Target, the type III secretion negative regulator GrlR from Enterobacterales: MKNGLYAVNFRSNNQDYGSGIVSVNNDAVNGGDFGFYYQGKFSGNQIKLSVRQFNSNAQSVFGPLNNFHLILSISDEGNNGYLLEGHVAENASFRLQVTAKKVADLTC

Starting design, an 83-residue minibinder: SLNPTKKEILEAVFRYLKENKKYRELYDVFRKDADDDDYEVTRKQKIKDGKEVLDVEILRKDLEMSMRLIVEEEDGEFKAYAN

The predicted pose of the binder on its target:
């Protein structure tokens, strides 16, 4: 995944929706939204992303689940866009799609 | 005020998940092959809409997954709901 700042949109298999922002710097991903932060590092085309709640009033796209990991595989969609697909590492029945669009270069 | 046992918290939470159709899969994952000792429960007292409630976090230790819900007392029973 190219270095940059990305707008991301998530959809769970239960049709819940979320959005956030991430930075990507040399395969390191750090980001968040109103209620959660996410961190991970790509290994090839796959990332294990930790998801942690920091705002107790927010729900995840999986409801009350507030601390978990994602296993996501990345595809290049062109035009600085990416599709990520996968599931909660702890149980594959919780599936997620993520679209990512580059919105800026990193300032460092 | 509110001082439910770990068992009372877990019973209230799992009743809520089981009764709510959209959380049935989450109920199944968190409950499968587990005893009360497989969970770590932490709680924080808070006021929500003028009422004393507990903000509870339930960690299933072997999965390293957690949930966060509200527990309140209603008519002598503990009830849970998603925030």
């Amino acid at each position: 995944m190219k270095n940059g700042l990305y707008a991301v949109n998530f959809r769970s298999n239960n049709q819940d929706y979320g959005s956030g922002i991430v930075s990507v710097n040399n395969d390191a991903v750090n980001g968040g939204d109103f209620g959660f932060y996410y961190q991970g590092k790509f290994s090839g085309n796959q990332i294990k992303l930790s998801v942690r709640q920091f705002n107790s009033n927010a729900q995840s796209v999986f409801g009350p689940l507030n601390n978990f990991h994602l296993i996501l595989s990345i595809s290049d969609e062109g035009n600085n866009g990416y599709l990520l697909e996968g599931h909660v590492a702890e149980n594959a029945s919780f599936r997620l799609q993520v679209t990512a669009k580059k919105v800026a270069d990193l300032t460092c | 005020s509110l001082n439910p046992t770990k068992k009372e918290i877990l019973e209230a939470v799992f009743r809520y998940l089981k009764e709510n159709k959209k959380y049935r899969e989450l109920y199944d994952v968190f409950r499968k092959d587990a005893d009360d000792d497989d969970y770590e429960v932490t709680r924080k007292q808070k006021i929500k809409d003028g009422k004393e409630v507990l903000d509870v976090e339930i960690l299933r230790k072997d999965l390293e997954m957690s949930m966060r819900l509200i527990v309140e007392e209603e008519d002598g029973e503990f009830k849970a709901y998603a925030n």

The binder's third strand pairs with the target backbone around Asn66 and Asn67, while its second helix rests against target loops carrying Pro64, Leu65, Asn91 and Phe94. All structures and effects here come from a prediction model, with nothing measured in a lab.

## Step 1: L59Y

Q: What does L59Y do in the binder's second strand?

A: Predicted affinity is about the same, and the mutation is dropped. Neither leucine nor tyrosine makes lasting contact with the target.

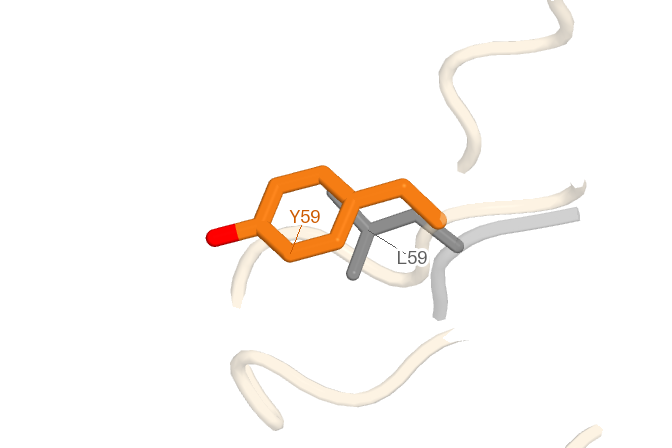
L59Y, with the old side chain gray and the new orange; target residues, blue in other close-ups, are too distant to appear. Here and below, any dashes link polar atoms that lie close in one sampled model; only those that persist from model to model count as bonds in the text.

## Step 2: E25L+E64D

Q: How does E25L+E64D, in the second helix and third strand, fare?

A: It is predicted to improve binding and becomes the best design so far. Binder Leu25 trades glutamate's hydrogen bond to target Ser93 for packing and still touches Phe94, a ring that may prefer a nonpolar neighbor. Binder Asp64 sits near the like-charged target Glu90, which Glu64 only grazed. Neither mutation can be credited alone.

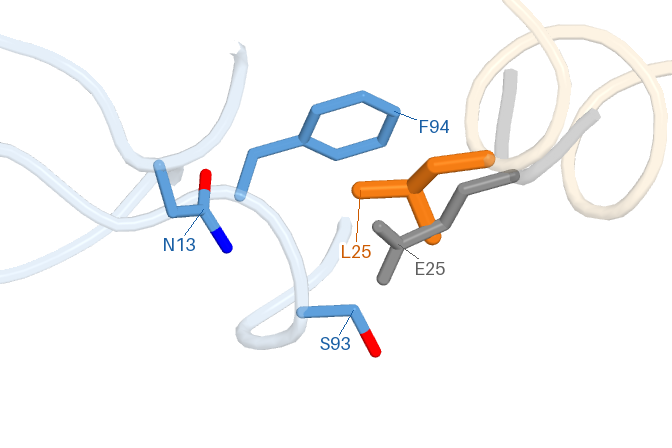
E25L beside target Ser93 and Phe94.

## Step 3: L25I+K46L+M65V

Q: What follows from L25I+K46L+M65V, in the second helix, first strand and third strand?

A: Predicted affinity is much higher, and all three carry forward. The pose shifts: binder Ile25 meets target Asn91, while binder Lys22 gains a backbone hydrogen bond to Asn91 and Tyr23 reaches target Gly63 and Phe94. Binder Val65 keeps methionine's contact with target Glu90 but leaves Leu65 and Phe94, and binder Leu46 lies off the interface. The new seating may explain the gain.

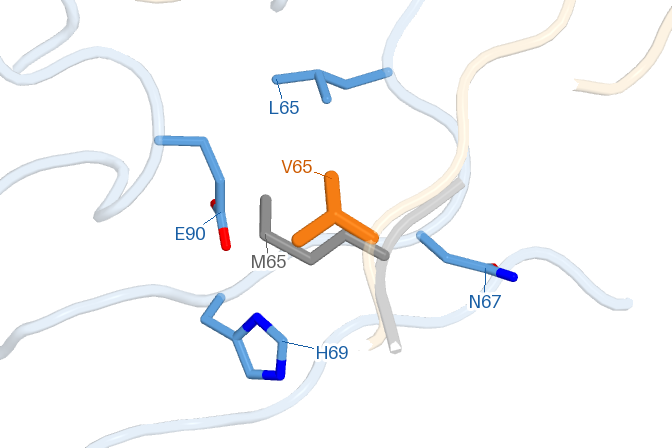
M65V near target Leu65 and Glu90, with the old binder laid onto the new pose.

## Step 4: E57Q+S66I

Q: What happens with E57Q+S66I, in the second and third strands?

A: The pair is predicted to impair binding severely and is discarded. Binder Glu57 and Ser66 had both hydrogen-bonded to target Asn66, and Ser66 also to Asn67. Isoleucine lacks serine's hydroxyl, a possible cause, but the variant cannot be placed reliably.

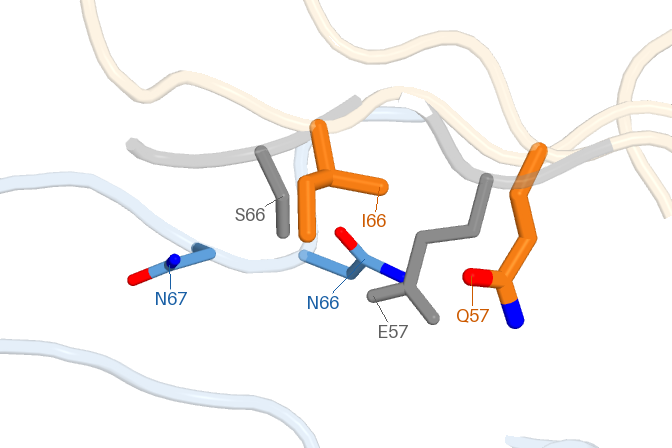
E57Q+S66I beside target Asn66 and Asn67.

## Step 5: K22M+R68W+L69K

Q: And K22M+R68W+L69K, in a loop and the third strand?

A: Predicted affinity is far lower, so none is kept. Binder Arg68 had hydrogen-bonded to target Gln53 and Ser56, binder Leu69 had covered target Pro64, and binder Lys22 had touched target Asn91 and Phe94. Losing arginine's bonds or putting a charge against proline could hurt, but no dependable structure emerges to tell.

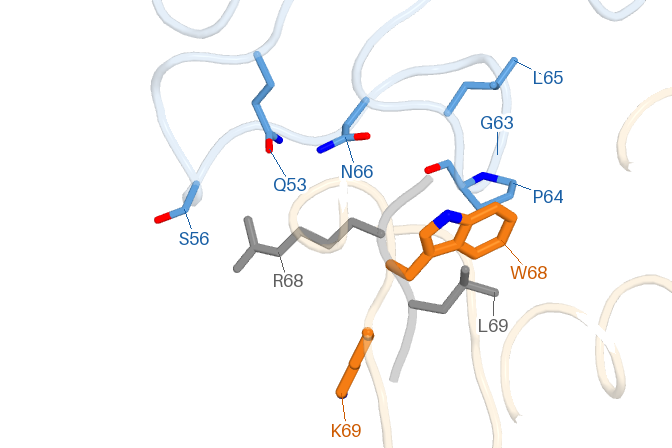
R68W+L69K laid onto the earlier pose, near target Gln53, Ser56 and Pro64.

## Step 6: K21P+I25K+V65M

Q: What comes of K21P+I25K+V65M, in a loop, the second helix and the third strand?

A: The set is predicted to impair binding greatly and is rejected. Binder Lys25 moves from target Asn91 to Ser93 and Phe94, binder Met65 regains target Leu65, and position 21 stays out of contact. The contacts that binder Lys22 and Tyr23 gained in step 3 vanish, suggesting a return to the earlier seating.

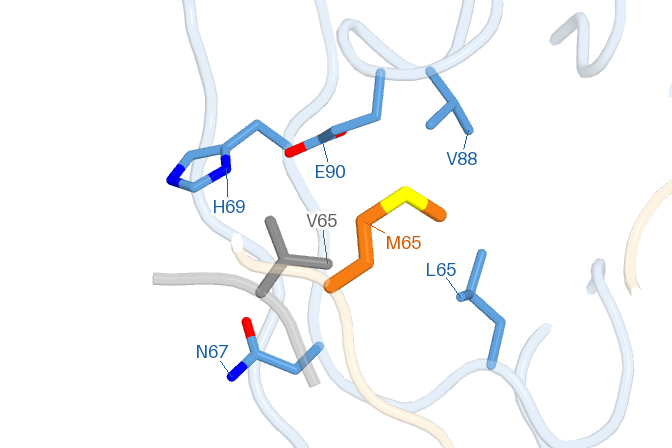
V65M near target Leu65 and Glu90.

## Step 7: R15K

Q: Does R15K, in the first helix, matter?

A: Predicted binding is essentially unchanged, and arginine stays. Both side chains are positive, and neither engages the target.

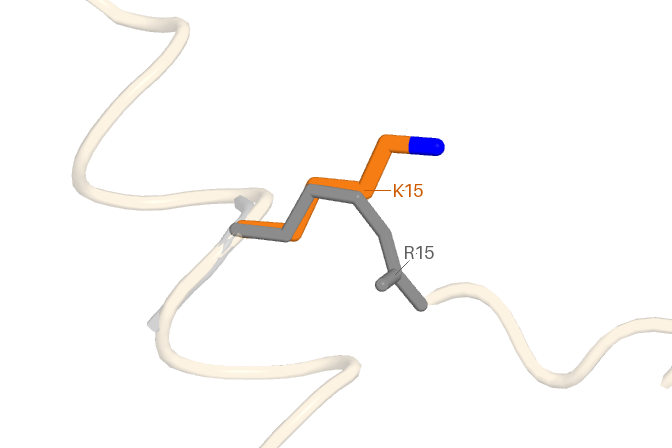
R15K, with no target residue near enough to draw.

## Step 8: V65S

Q: How does the third strand respond to V65S?

A: Predicted affinity is higher, making this the best design so far. Binder Ser65 touches target Glu90 as valine did and adds a hydrogen bond, so a hydroxyl seems to suit that carboxylate. Binder Phe30 also settles against target Leu65 and Glu90, and binder Leu26 against target Pro64.

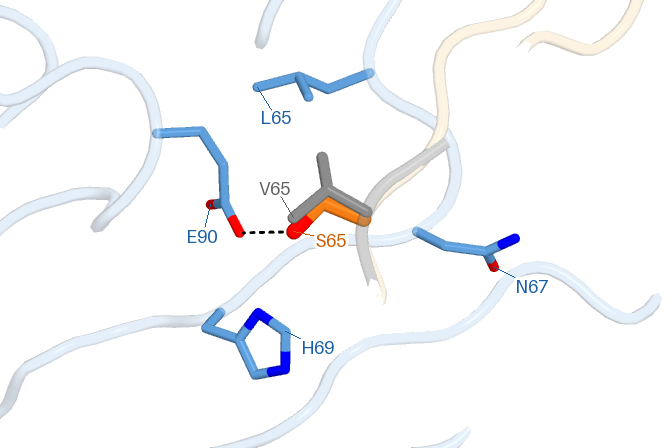
V65S near target Asn67 and Glu90.

## Step 9: L26N

Q: What is the effect of L26N in the second helix?

A: It is predicted to impair binding sharply, so leucine remains. Binder Leu26 had rested on target Pro64, Leu65 and Asn91; asparagine reaches only Asn91. Its new hydrogen bond there apparently cannot repay the lost nonpolar packing, and binder Phe30 loses its contacts too.

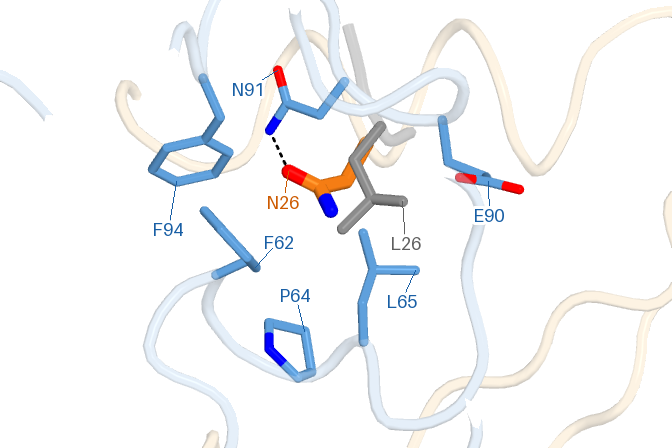
L26N among target Pro64, Leu65 and Asn91.

## Step 10: A82V

Q: What about A82V, in the binder's tail?

A: Predicted affinity holds level, and alanine is retained. Valine reaches target Gly63 and Pro64, where alanine had no stable contact, yet the added packing brings no evident benefit.

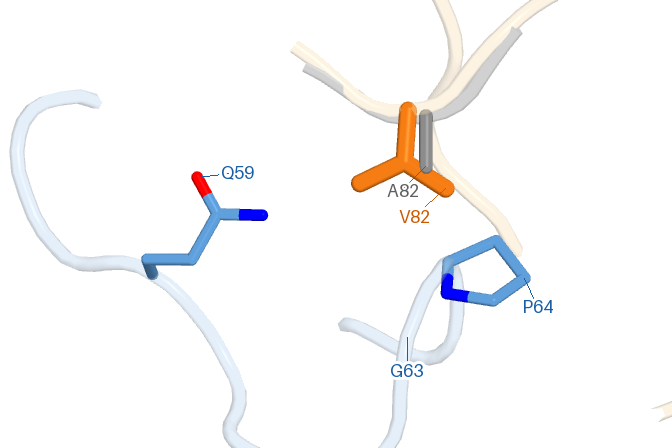
A82V near target Gly63 and Pro64.

## Step 11: I25L

Q: Does I25L, in the second helix, make a difference?

A: Predicted binding is about the same, so isoleucine stays. Both isomers lie against target Asn91 and Ser93, with leucine adding Ala92. Either shape seems to fit.

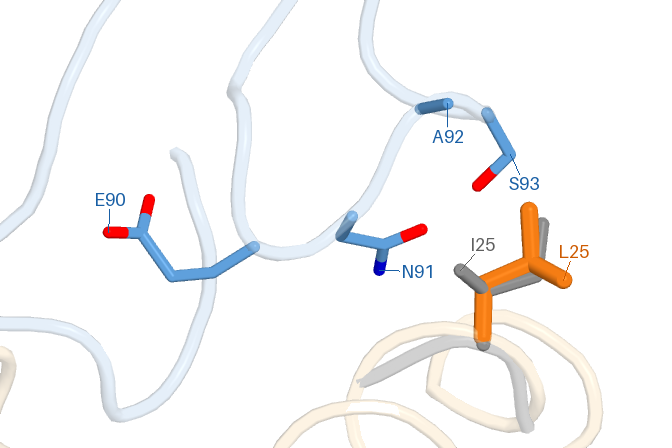
I25L beside target Asn91, Ala92 and Ser93.

## Step 12: L17I+Y23M+S66N

Q: How does L17I+Y23M+S66N fare, across the first helix, a loop and the third strand?

A: Predicted affinity is much lower, and the set is dropped. Binder Leu17 had only brushed target Pro64, but binder Tyr23 had covered target Gly63, Pro64 and Phe94, and binder Ser66 had bonded to target Asn66 and Asn67. The latter two are likelier culprits, though the variant's placement is too uncertain to say.

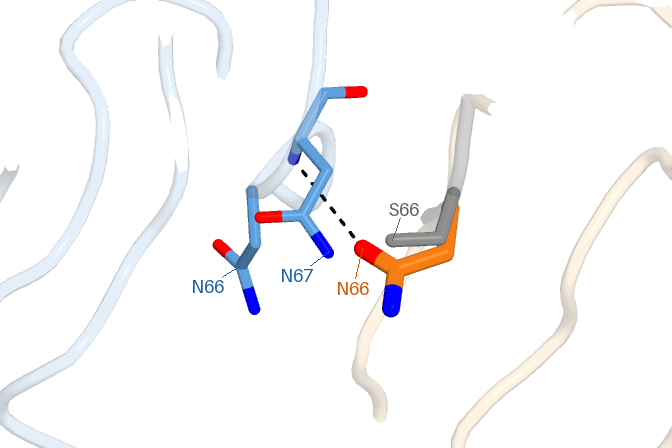
S66N beside target Asn66 and Asn67.

## Step 13: F30Y

Q: What does F30Y do in the second helix?

A: It is predicted to improve binding and is carried forward. Tyrosine touches target Leu65 and Glu90 just as phenylalanine did, so its own contacts do not explain the gain. The effect may be indirect: binder Ser65 gains a hydrogen bond to the backbone of target Asn67, and binder Ala82 meets target Pro64.

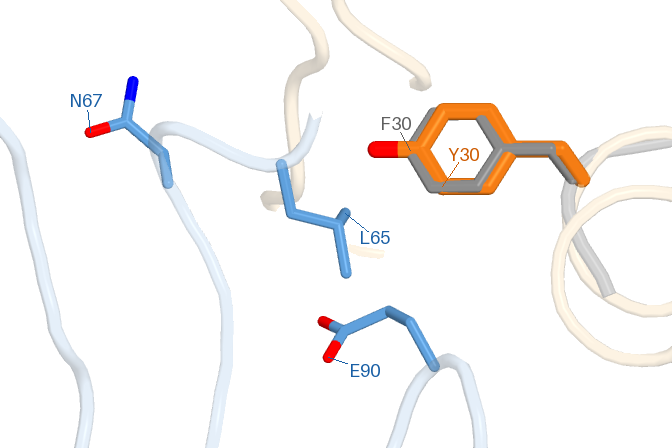
F30Y near target Leu65, Asn67 and Glu90.

## Step 14: L63P

Q: What happens with L63P, in the loop before the third strand?

A: Predicted affinity is far lower, and leucine is kept. Binder Leu63 had only skimmed target His69, and the variant has no trustworthy pose. Proline restricts the backbone and may distort the entry to the pairing strand.

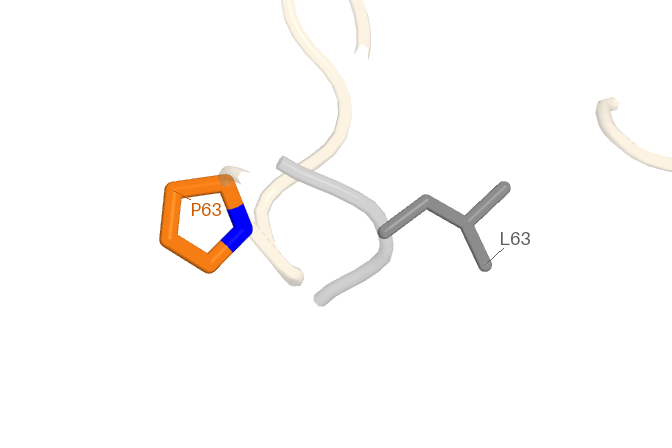
L63P laid onto the earlier pose, with no target residue near enough to draw.

## Step 15: S66Y

Q: What follows from S66Y in the third strand?

A: It is predicted to impair binding strongly and is rejected. Binder Tyr66 keeps the backbone bond to target Asn67 but loses serine's side-chain bonds and its pairing with Asn66. Binder Glu57 and Met67 also lose their bonds to Asn66, suggesting that the bulky ring pries the strands apart.

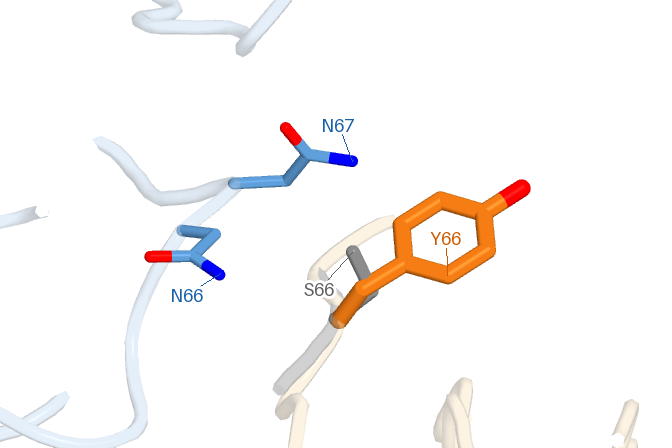
S66Y beside target Asn66 and Asn67.

## Step 16: E57Q

Q: What does E57Q do alone in the second strand?

A: Predicted affinity hardly moves, and glutamate stays. Glutamine preserves the hydrogen bond to target Asn66, so the charge appears dispensable. This points to S66I as the likely problem in step 4, although the surrounding design differs.

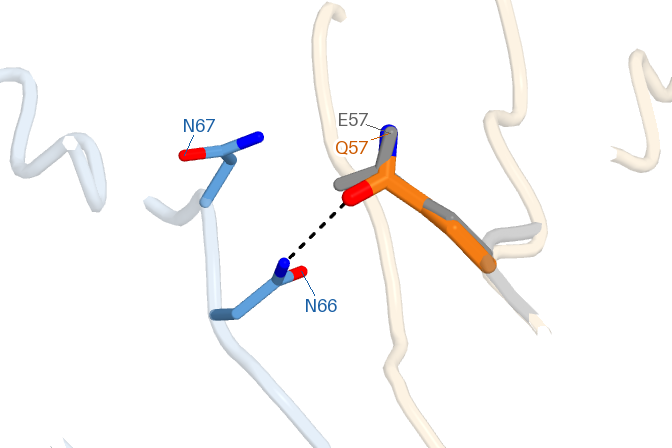
E57Q near target Asn66 and Asn67.

## The resulting design

The best design overall, from step 13, carries E25I+F30Y+K46L+E64D+M65S and has far higher predicted affinity than the start: SLNPTKKEILEAVFRYLKENKKYRILYDVYRKDADDDDYEVTRKQLIKDGKEVLDVEILRKDLDSSMRLIVEEEDGEFKAYAN

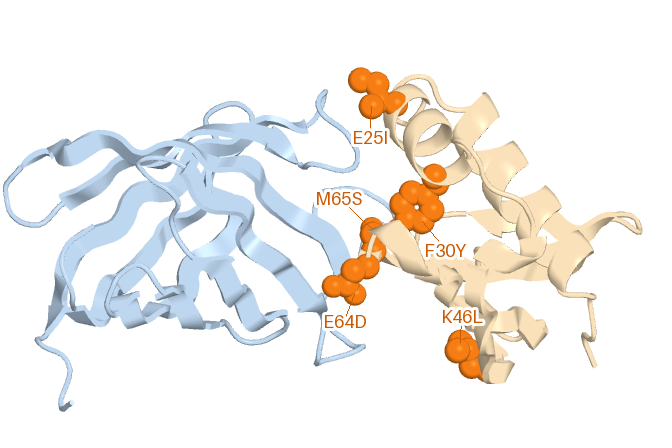
The final complex, with the target pale blue, the binder pale orange and side chains changed from the start as orange spheres.

The predictions favor a binder strand paired closely with target Asn66 and Asn67. Serine suits binder position 66, and also 65, where it bonds to target Glu90. Alongside, binder Arg68 bonds to target Gln53 and Ser56, and binder Asp64 ends up in a salt bridge with target Arg52, though neither is tested alone. Position 57 accepts glutamate or glutamine.

They also favor nonpolar or aromatic cover over the target loops around Pro64, Leu65 and Asn91: binder Tyr23, Leu26 and Tyr30, with isoleucine or leucine at 25. They argue against larger side chains at 66, a polar asparagine at 26 and proline at 63, while the swaps tried at 15, 59 and 82 offer no predicted gain.